Side-chain swaps in a minibinder against a VOC domain-containing protein

The binder covered a largely nonpolar surface of its target, a VOC domain-containing protein: an alanine-rich helix bearing an exposed aspartate, the strand that follows it, and neighbouring loops. The binder itself had 65 residues, with two helices and two short strands between them.

Target sequence: MQQRVHFTTLATADLDAARSFYCDGLGWTPLLDVPGEILFFQIGPGAVLGLYDATSFDGDLGRPPREHDLGSVTLAHNVDDAAAVDAMFAATLAAGATPIKTPQRTSFGGYHAHIADPNGVIWEICHNPGWSVDDDGTVRLT

Starting binder: MSRRSRAAERERAFLRREYPKVLEWVERMRAAGEPSLTLPNGRVGDLTPEVLDAIEERMRRRLRQ

A model of the two together, with the target as the first chain:
Amino acid sequence: MQQRVHFTTLATADLDAARSFYCDGLGWTPLLDVPGEILFFQIGPGAVLGLYDATSFDGDLGRPPREHDLGSVTLAHNVDDAAAVDAMFAATLAAGATPIKTPQRTSFGGYHAHIADPNGVIWEICHNPGWSVDDDGTVRLT
Amino acid sequence: MSRRSRAAERERAFLRREYPKVLEWVERMRAAGEPSLTLPNGRVGDLTPEVLDAIEERMRRRLRQ
Repeated sequence: MQQRVHFTTLATADLDAARSFYCDGLGWTPLLDVPGEILFFQIGPGAVLGLYDATSFDGDLGRPPREHDLGSVTLAHNVDDAAAVDAMFAATLAAGATPIKTPQRTSFGGYHAHIADPNGVIWEICHNPGWSVDDDGTVRLT
Repeated sequence: MSRRSRAAERERAFLRREYPKVLEWVERMRAAGEPSLTLPNGRVGDLTPEVLDAIEERMRRRLRQ
């Protein structure tokens, strides 16, 4: 198996709330939108984030519906400076995110915040001076 | 009290400690002026007084609940 992940799929309790947050609130454009079933977002070359109806997710695994805890995984969005962290934190809150950690300095010389989307997906919004993101979304250590 | 009810109580207590910190952050942003940003869709936006007012109102409402 090659060192690649093409699809990351999250069990999503409320797809309408997800659509409101990512599409209406953040201005994201879905790669695919199947109402009541799944949202796909192209998040980089060869990388798709899937938000999959939680009942359908469990059914696809051949198991009964269950509660899903998304708090054990974080997604990260890197930005160019501390002011961009502050502005993105505000934008995500205005879109309906719940604040977890306000924008603040890190012990490693960065600046970050944490929010949860309407379904409990945790995002870190961060500026890390030792890391860069290319125009095509490639992450580099500098 | 059920396990689910205790978990919900702990989460509410955590968020009640965090909401005042968001209000302090709002005040810092007001004092600093409106920073420019690039939104996730590549558009430039600002921390307008209306955006900050909406965030403050939401946090104060959550603290009353």

At the start, the binder's first helix laid Phe14, Leu15, Tyr19 and Val22 along the target stretch from Thr98 to Thr102, while its Trp25 and Met29 met target Asp86. Binder Leu37, Leu47 and Ile55 covered the target helix. All structures and binding outcomes described here came from computation, and none was measured. Each variant was made by swapping binder residues in the incumbent, the best design up to that point.

1. Met29→Asp lowered predicted affinity. The methionine, in the first helix, had rested against target Asp86, and the variant could not be placed reliably. Repulsion between neighbouring carboxylates was a plausible cause.

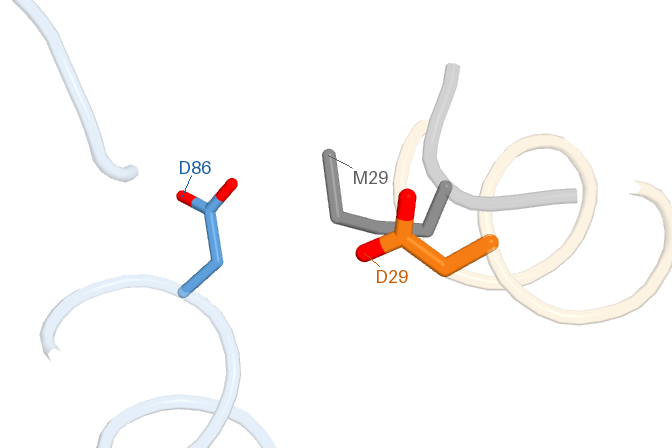
Met29→Asp beside target Asp86, with the old side chain gray, the new one orange and the target's residues blue. Here and below, any dashes link polar atoms that lie close in one sampled model; the text counts only contacts that most of the models share.

2. Leu39→Phe left predicted binding essentially unchanged. In the first strand, leucine had only grazed target Ala91, whereas the ring lay against target Leu26 and Ala91, and binder Arg43 gained a hydrogen bond to the backbone of target Gly25. The added contacts brought no clear benefit, and leucine stayed.

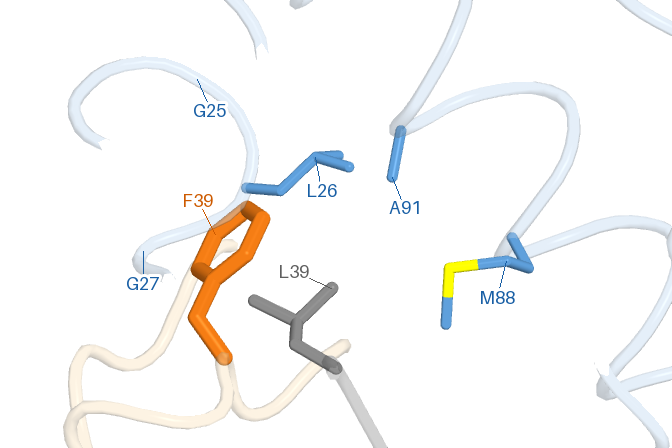
Leu39→Phe near target Gly25, Leu26, Met88 and Ala91.

3. Glu18→Ala was predicted to diminish binding. This first-helix glutamate had made only glancing contact with target Ile100, yet no dependable binding arrangement emerged with alanine. So slight a contact did not readily explain the loss.

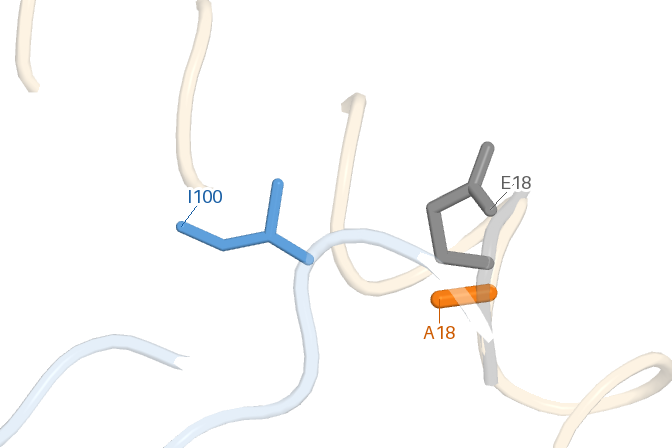
Glu18→Ala beside target Ile100, overlaid on the earlier pose.

4. Lys21→Glu, Pro35→Val, Ile55→Ala and Arg58→Leu together greatly reduced predicted binding, leaving the binder's position uncertain. Lys21 and Pro35 had been peripheral. In the second helix, Ile55 had touched target Ala90 and Leu93, and Arg58 had hydrogen-bonded to the backbone of target Leu93 and Ala97. A leucine side chain cannot make those bonds, but no single swap could be blamed.

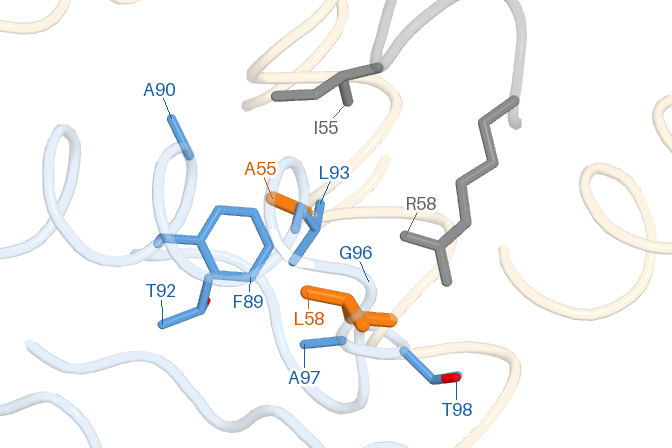
Arg58→Leu and Ile55→Ala near target Ala90, Leu93 and Ala97, overlaid on the earlier pose.

5. With Trp25→Arg, Met29→His, Pro35→Ile and Val51→Ile, predicted affinity was lower. Binder Trp25 had hydrogen-bonded to target Asp86 and spread over target Phe89, Ala90 and Pro103, while binder Pro35 and Val51 had scarcely reached the surface. No convincing complex formed. Arginine might pair with aspartate but may have replaced the broad indole poorly, although the other swaps clouded that inference.

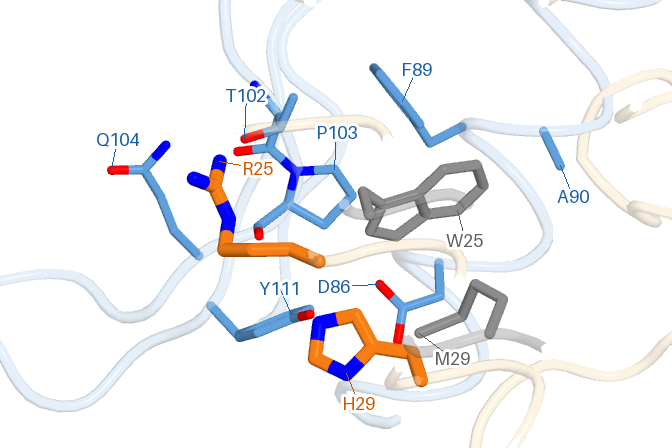
Trp25→Arg and Met29→His near target Asp86, Phe89, Ala90 and Pro103, overlaid on the earlier pose.

6. Met59→Val was predicted to be deleterious. From the second helix, methionine had reached target Pro99, and with valine the docking became uncertain. The shorter, branched side chain probably could not span the gap, and it is also less suited to a helix.

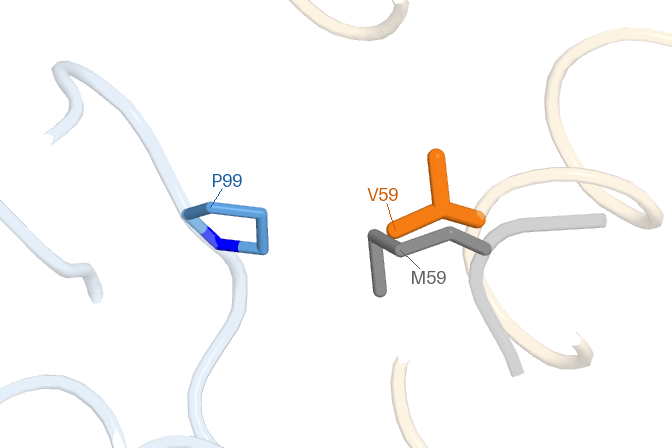
Met59→Val beside target Pro99.

7. Phe14→Leu, Lys21→Leu, Trp25→Tyr and Met29→Asn made predicted affinity far lower. These first-helix swaps replaced the ring on target Ile100 and two side chains on target Asp86, and no trustworthy pose remained. Reduced nonpolar coverage was a likely cause, though individual effects were unresolved.

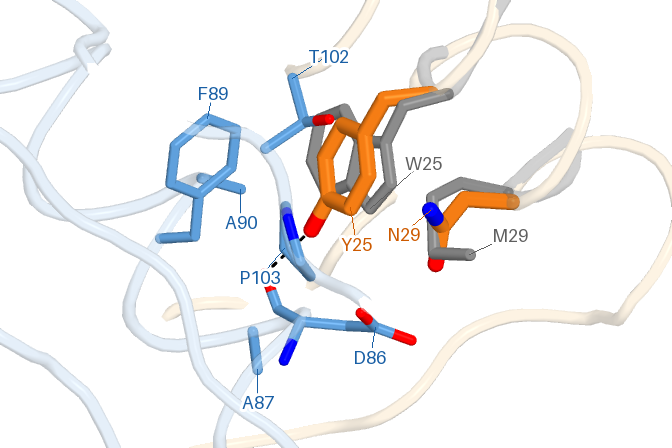
Trp25→Tyr and Met29→Asn near target Asp86, Phe89, Ala90 and Pro103.

8. Ile55→Ala, on its own, improved predicted binding. The binder shifted, taking position 55 from target Ala90 and Leu93 to target Pro99. Binder Trp25 lost its hydrogen bond to target Asp86 but gained target Leu93 and Thr102, and binder Leu39 reached target Met88. Binder Leu15 and Tyr19 lost their contacts with the target strand. The smaller side chain seemed to permit a different fit that repaid these losses, and this variant became the incumbent.

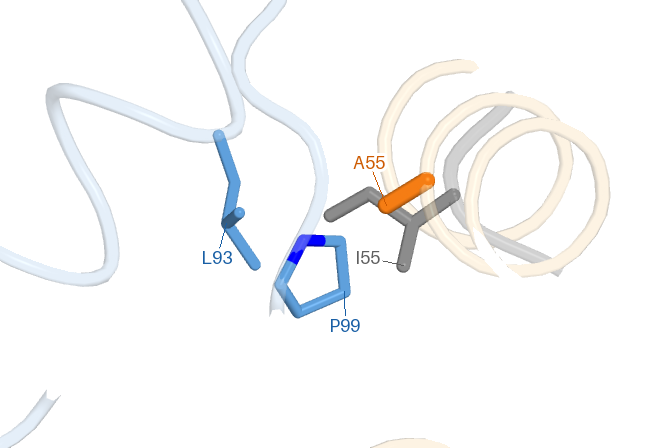
Ile55→Ala near target Leu93 and Pro99, with the old binder overlaid on the new pose.

9. Leu47→Gly with Ala55→Leu was predicted to diminish binding sharply. Loop residue Leu47 had covered target Ala90, and Ala55 had sat against target Pro99. The variant found no well-defined position. Glycine may have uncovered the target helix and loosened the loop, or leucine may have crowded the shifted interface.

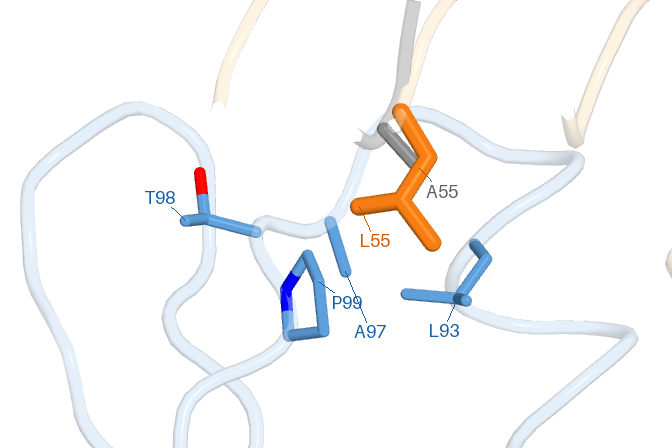
Ala55→Leu near target Leu93 and Pro99, overlaid on the earlier pose.

10. Glu18→Gln, Leu37→Ala, Gly45→Ala and Ala55→Ile gave much higher predicted affinity. The binder shifted again. Gln18 lay against target Pro99 and Ile100, whereas glutamate had met target Lys101. Position 37 moved from target Ala87 and Ala90 to Ala84, binder Ala45 brushed the target helix, and Ile55 returned to target Ala90. Binder Leu15 and Tyr19 regained the target strand, and Trp25 its hydrogen bond. Because isoleucine merely restored the starting residue, the advance over the start lay among the other swaps. All four were carried forward.

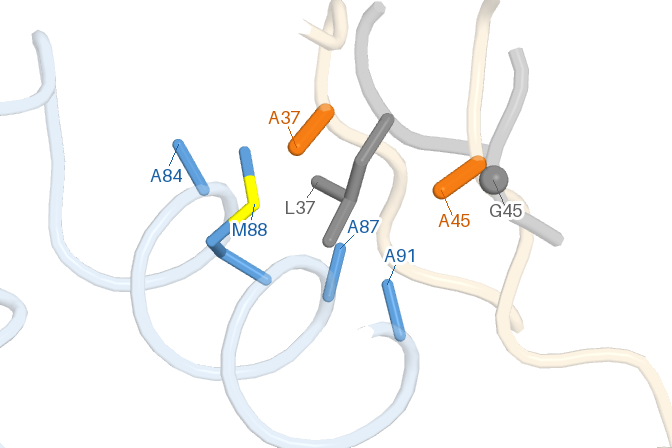
Leu37→Ala and Gly45→Ala near target Ala84, Ala87, Met88 and Ala91, with the old binder overlaid on the new pose.

11. Ala37→Thr with Arg58→Asn was predicted to boost binding strongly. Threonine kept target Ala84 and added Ala87 and Met88, suggesting that a small branched side chain fitted this shallow helical face. Asn58 gave up arginine's backbone hydrogen bonds and only skimmed target Leu93. Elsewhere, binder Val22 reached target Phe89, binder Pro40 met target Gly27, and binder Arg43 bonded to the backbone of target Asp24. Both swaps entered the incumbent, their separate contributions unknown.

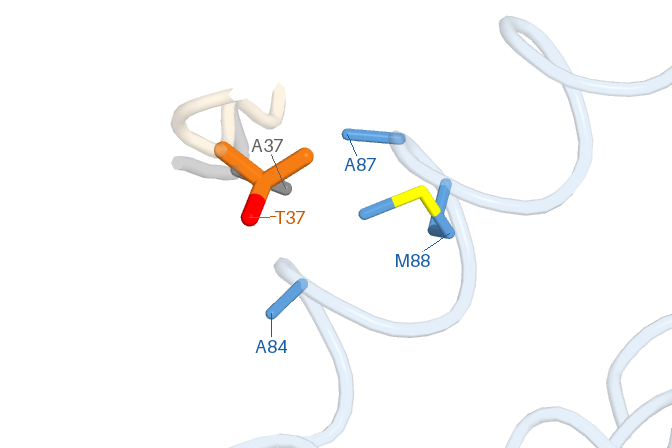
Ala37→Thr beside target Ala84, Ala87 and Met88.

12. Ala13→Glu, Leu15→Ile, Ser36→Thr and Leu39→Tyr reduced predicted binding greatly. Ile15 still touched target Thr98, while Glu13 and Thr36 made no lasting contact. Tyr39 lost leucine's hold on target Met88, and binder Thr37 lost that contact too. Uncovering the methionine may have mattered, but the tyrosine was not tested alone.

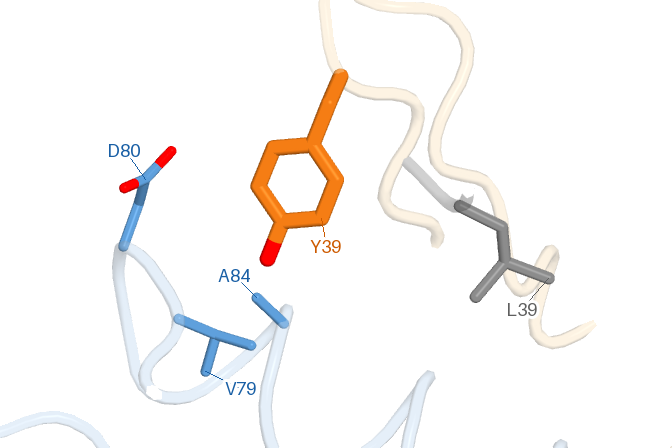
Leu39→Tyr with target Val79, Asp80 and Ala84, the old binder overlaid on the new pose.

13. Lys21→Arg, Met29→Gln, Thr48→Ser and Arg60→Gln were predicted to be highly deleterious. The binder adopted a different pose, in which Arg21 hydrogen-bonded to the backbone of target Ala94 and position 29 no longer met target Asp86. Positions 48 and 60 stayed out of steady contact. The new bond apparently did not compensate for the arrangement it replaced.

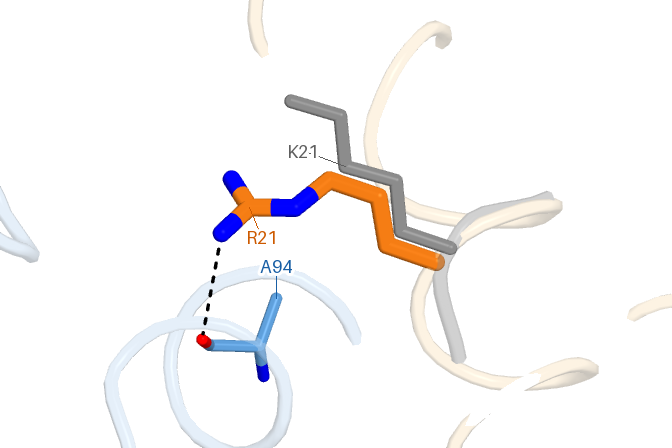
Lys21→Arg beside target Ala94, with the old binder overlaid on the new pose.

14. After Phe14→Ser, Leu39→Phe, Arg43→Thr and Leu47→Tyr, predicted affinity was far lower, and the complex could not be modelled with confidence. Each replaced residue had engaged the target: Phe14 at target Ile100, Leu39 at target Met88, Arg43 at the backbone of target Asp24 and Gly25, and Leu47 across the target helix. Lost reach and added bulk could both have contributed.

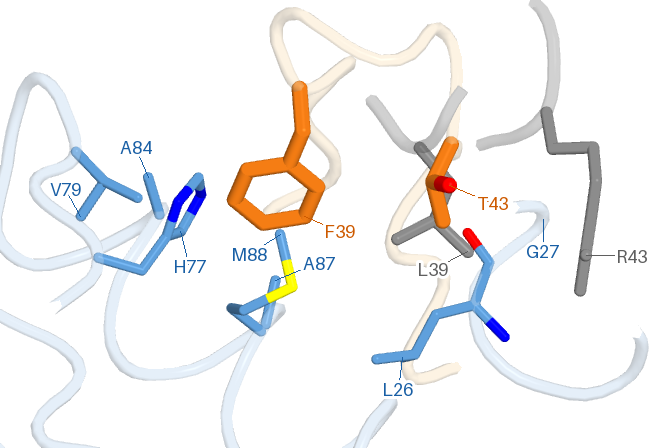
Leu39→Phe and Arg43→Thr near target Leu26, Gly27 and Met88, overlaid on the earlier pose.

15. Thr37→Arg sharply reduced predicted binding. Threonine had nestled among target Ala84, Ala87 and Met88, whereas arginine hydrogen-bonded to target Thr98 in a different pose. A long, charged side chain probably could not be accommodated on the original nonpolar patch.

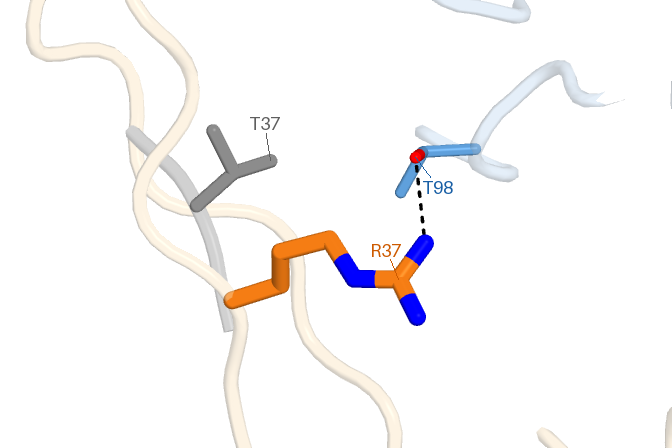
Thr37→Arg beside target Thr98, with the old binder overlaid on the new pose.

16. Leu39→Phe, tried alone on this incumbent, gave much lower predicted affinity. The ring kept target Met88 and added Ala91, but binder Pro40 lost target Gly27 and binder Arg43 lost its bond to target Asp24. The same swap had been neutral in variant 2. Here its bulk may have disturbed loop contacts that the starting design never had.

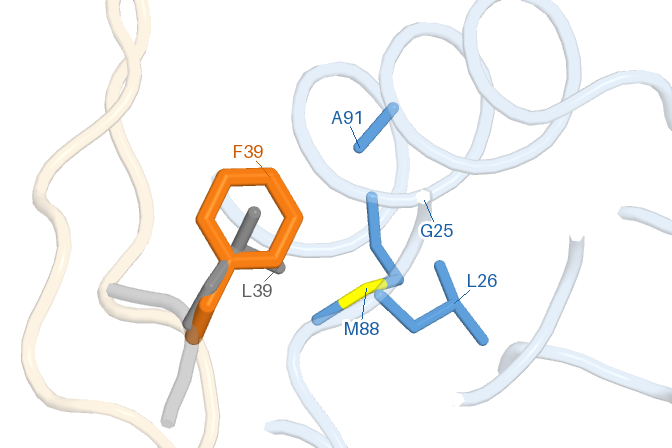
Leu39→Phe among target Gly25, Leu26, Met88 and Ala91.

17. Ala45→Val was predicted to be neutral. In the second strand, valine made firmer contact with target Ala91, and binder Leu39 gained target Leu26. However, binder Thr37 lost target Ala84 and binder Pro40 lost target Gly27. Gains and losses appeared to cancel, and alanine was retained.

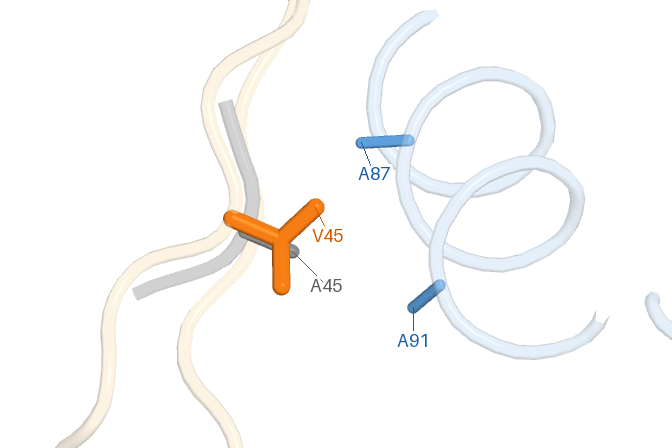
Ala45→Val beside target Ala87 and Ala91.

18. Pro40→Val was predicted to diminish binding greatly. This first-strand position exchanged target Gly27 for Leu26 and Met88, while binder Pro35 and Thr37 lost contacts with target Ala83, Ala84 and Ala87. Proline's rigidity may have helped hold the preceding segment against the target helix.

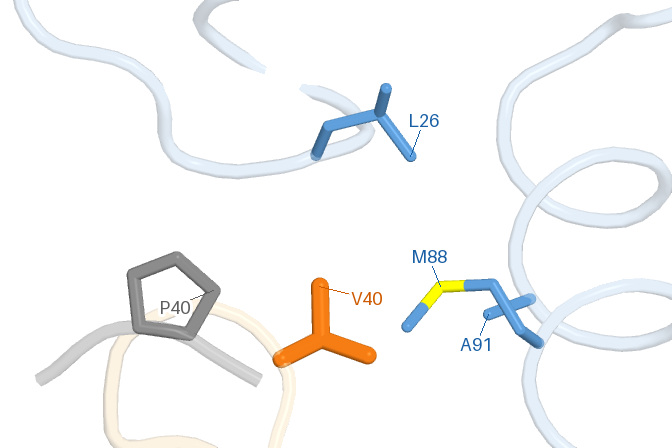
Pro40→Val near target Leu26, Met88 and Ala91, with the old binder overlaid on the new pose.

19. Arg28→Gly lowered predicted affinity. Arginine had only brushed target Pro103, and glycine made no steady contact, but binder Trp25 and Leu47 both lost target Ala90. Glycine may have acted indirectly by making the first helix more flexible.

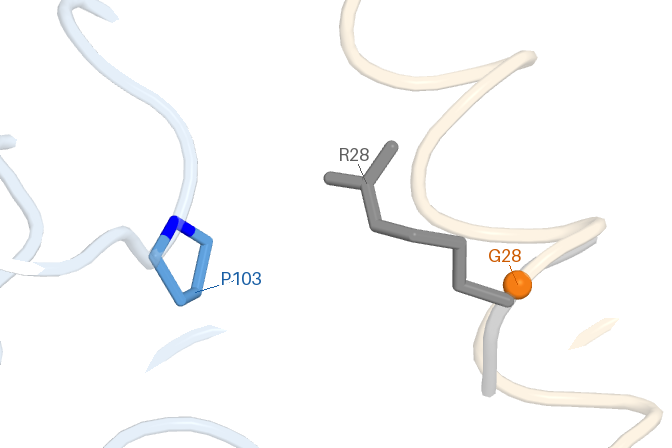
Arg28→Gly beside target Pro103.

The best design overall was variant 11, which had far higher predicted affinity than the start and a confidently modelled interface. Its net swaps were Glu18→Gln, Leu37→Thr, Gly45→Ala and Arg58→Asn.

Final binder: MSRRSRAAERERAFLRRQYPKVLEWVERMRAAGEPSTTLPNGRVADLTPEVLDAIEENMRRRLRQ

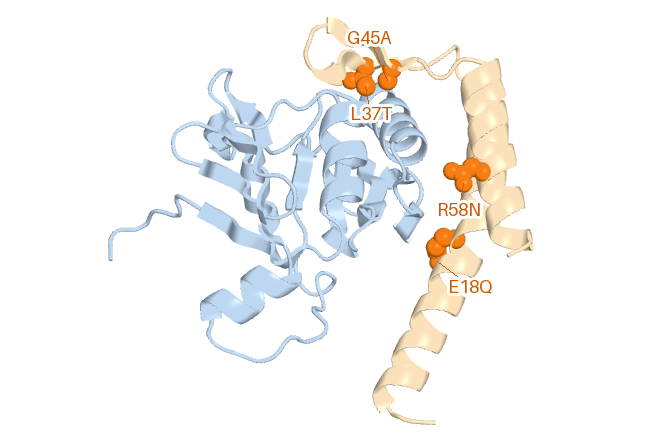
The whole final complex, with the target pale blue, the binder pale orange and the side chains that differ from the start as orange spheres.

Against this target, the predictions favored broad nonpolar coverage secured by a few hydrogen bonds. Binder Phe14, Leu15, Tyr19, Val22 and a long Met59 covered the target strand, alongside an uncharged Gln18. On the target helix, the preferred design used a large aromatic hydrogen-bond donor at binder position 25, methionine at 29, a compact threonine at 37, and leucines at 39 and 47. At the edges, binder Pro40 met target Gly27, binder Arg43 bonded to the backbone of target Asp24 and Gly25, binder Arg62 bonded to target Ala97 and Thr98, and binder Arg4 formed a salt bridge with target Glu67. Many of these roles rested on modelled contacts rather than isolated swaps.

In the binder, the predictions disfavored aspartate at 29, arginine at 37, alanine at 18, valine at 40 or 59, and glycine at helical position 28. Position 45 accepted alanine or valine, whereas the preferred size at 55 and the tolerance for a ring at 39 appeared to depend on the surrounding design. New contacts were favored only when the interface as a whole could absorb what they displaced.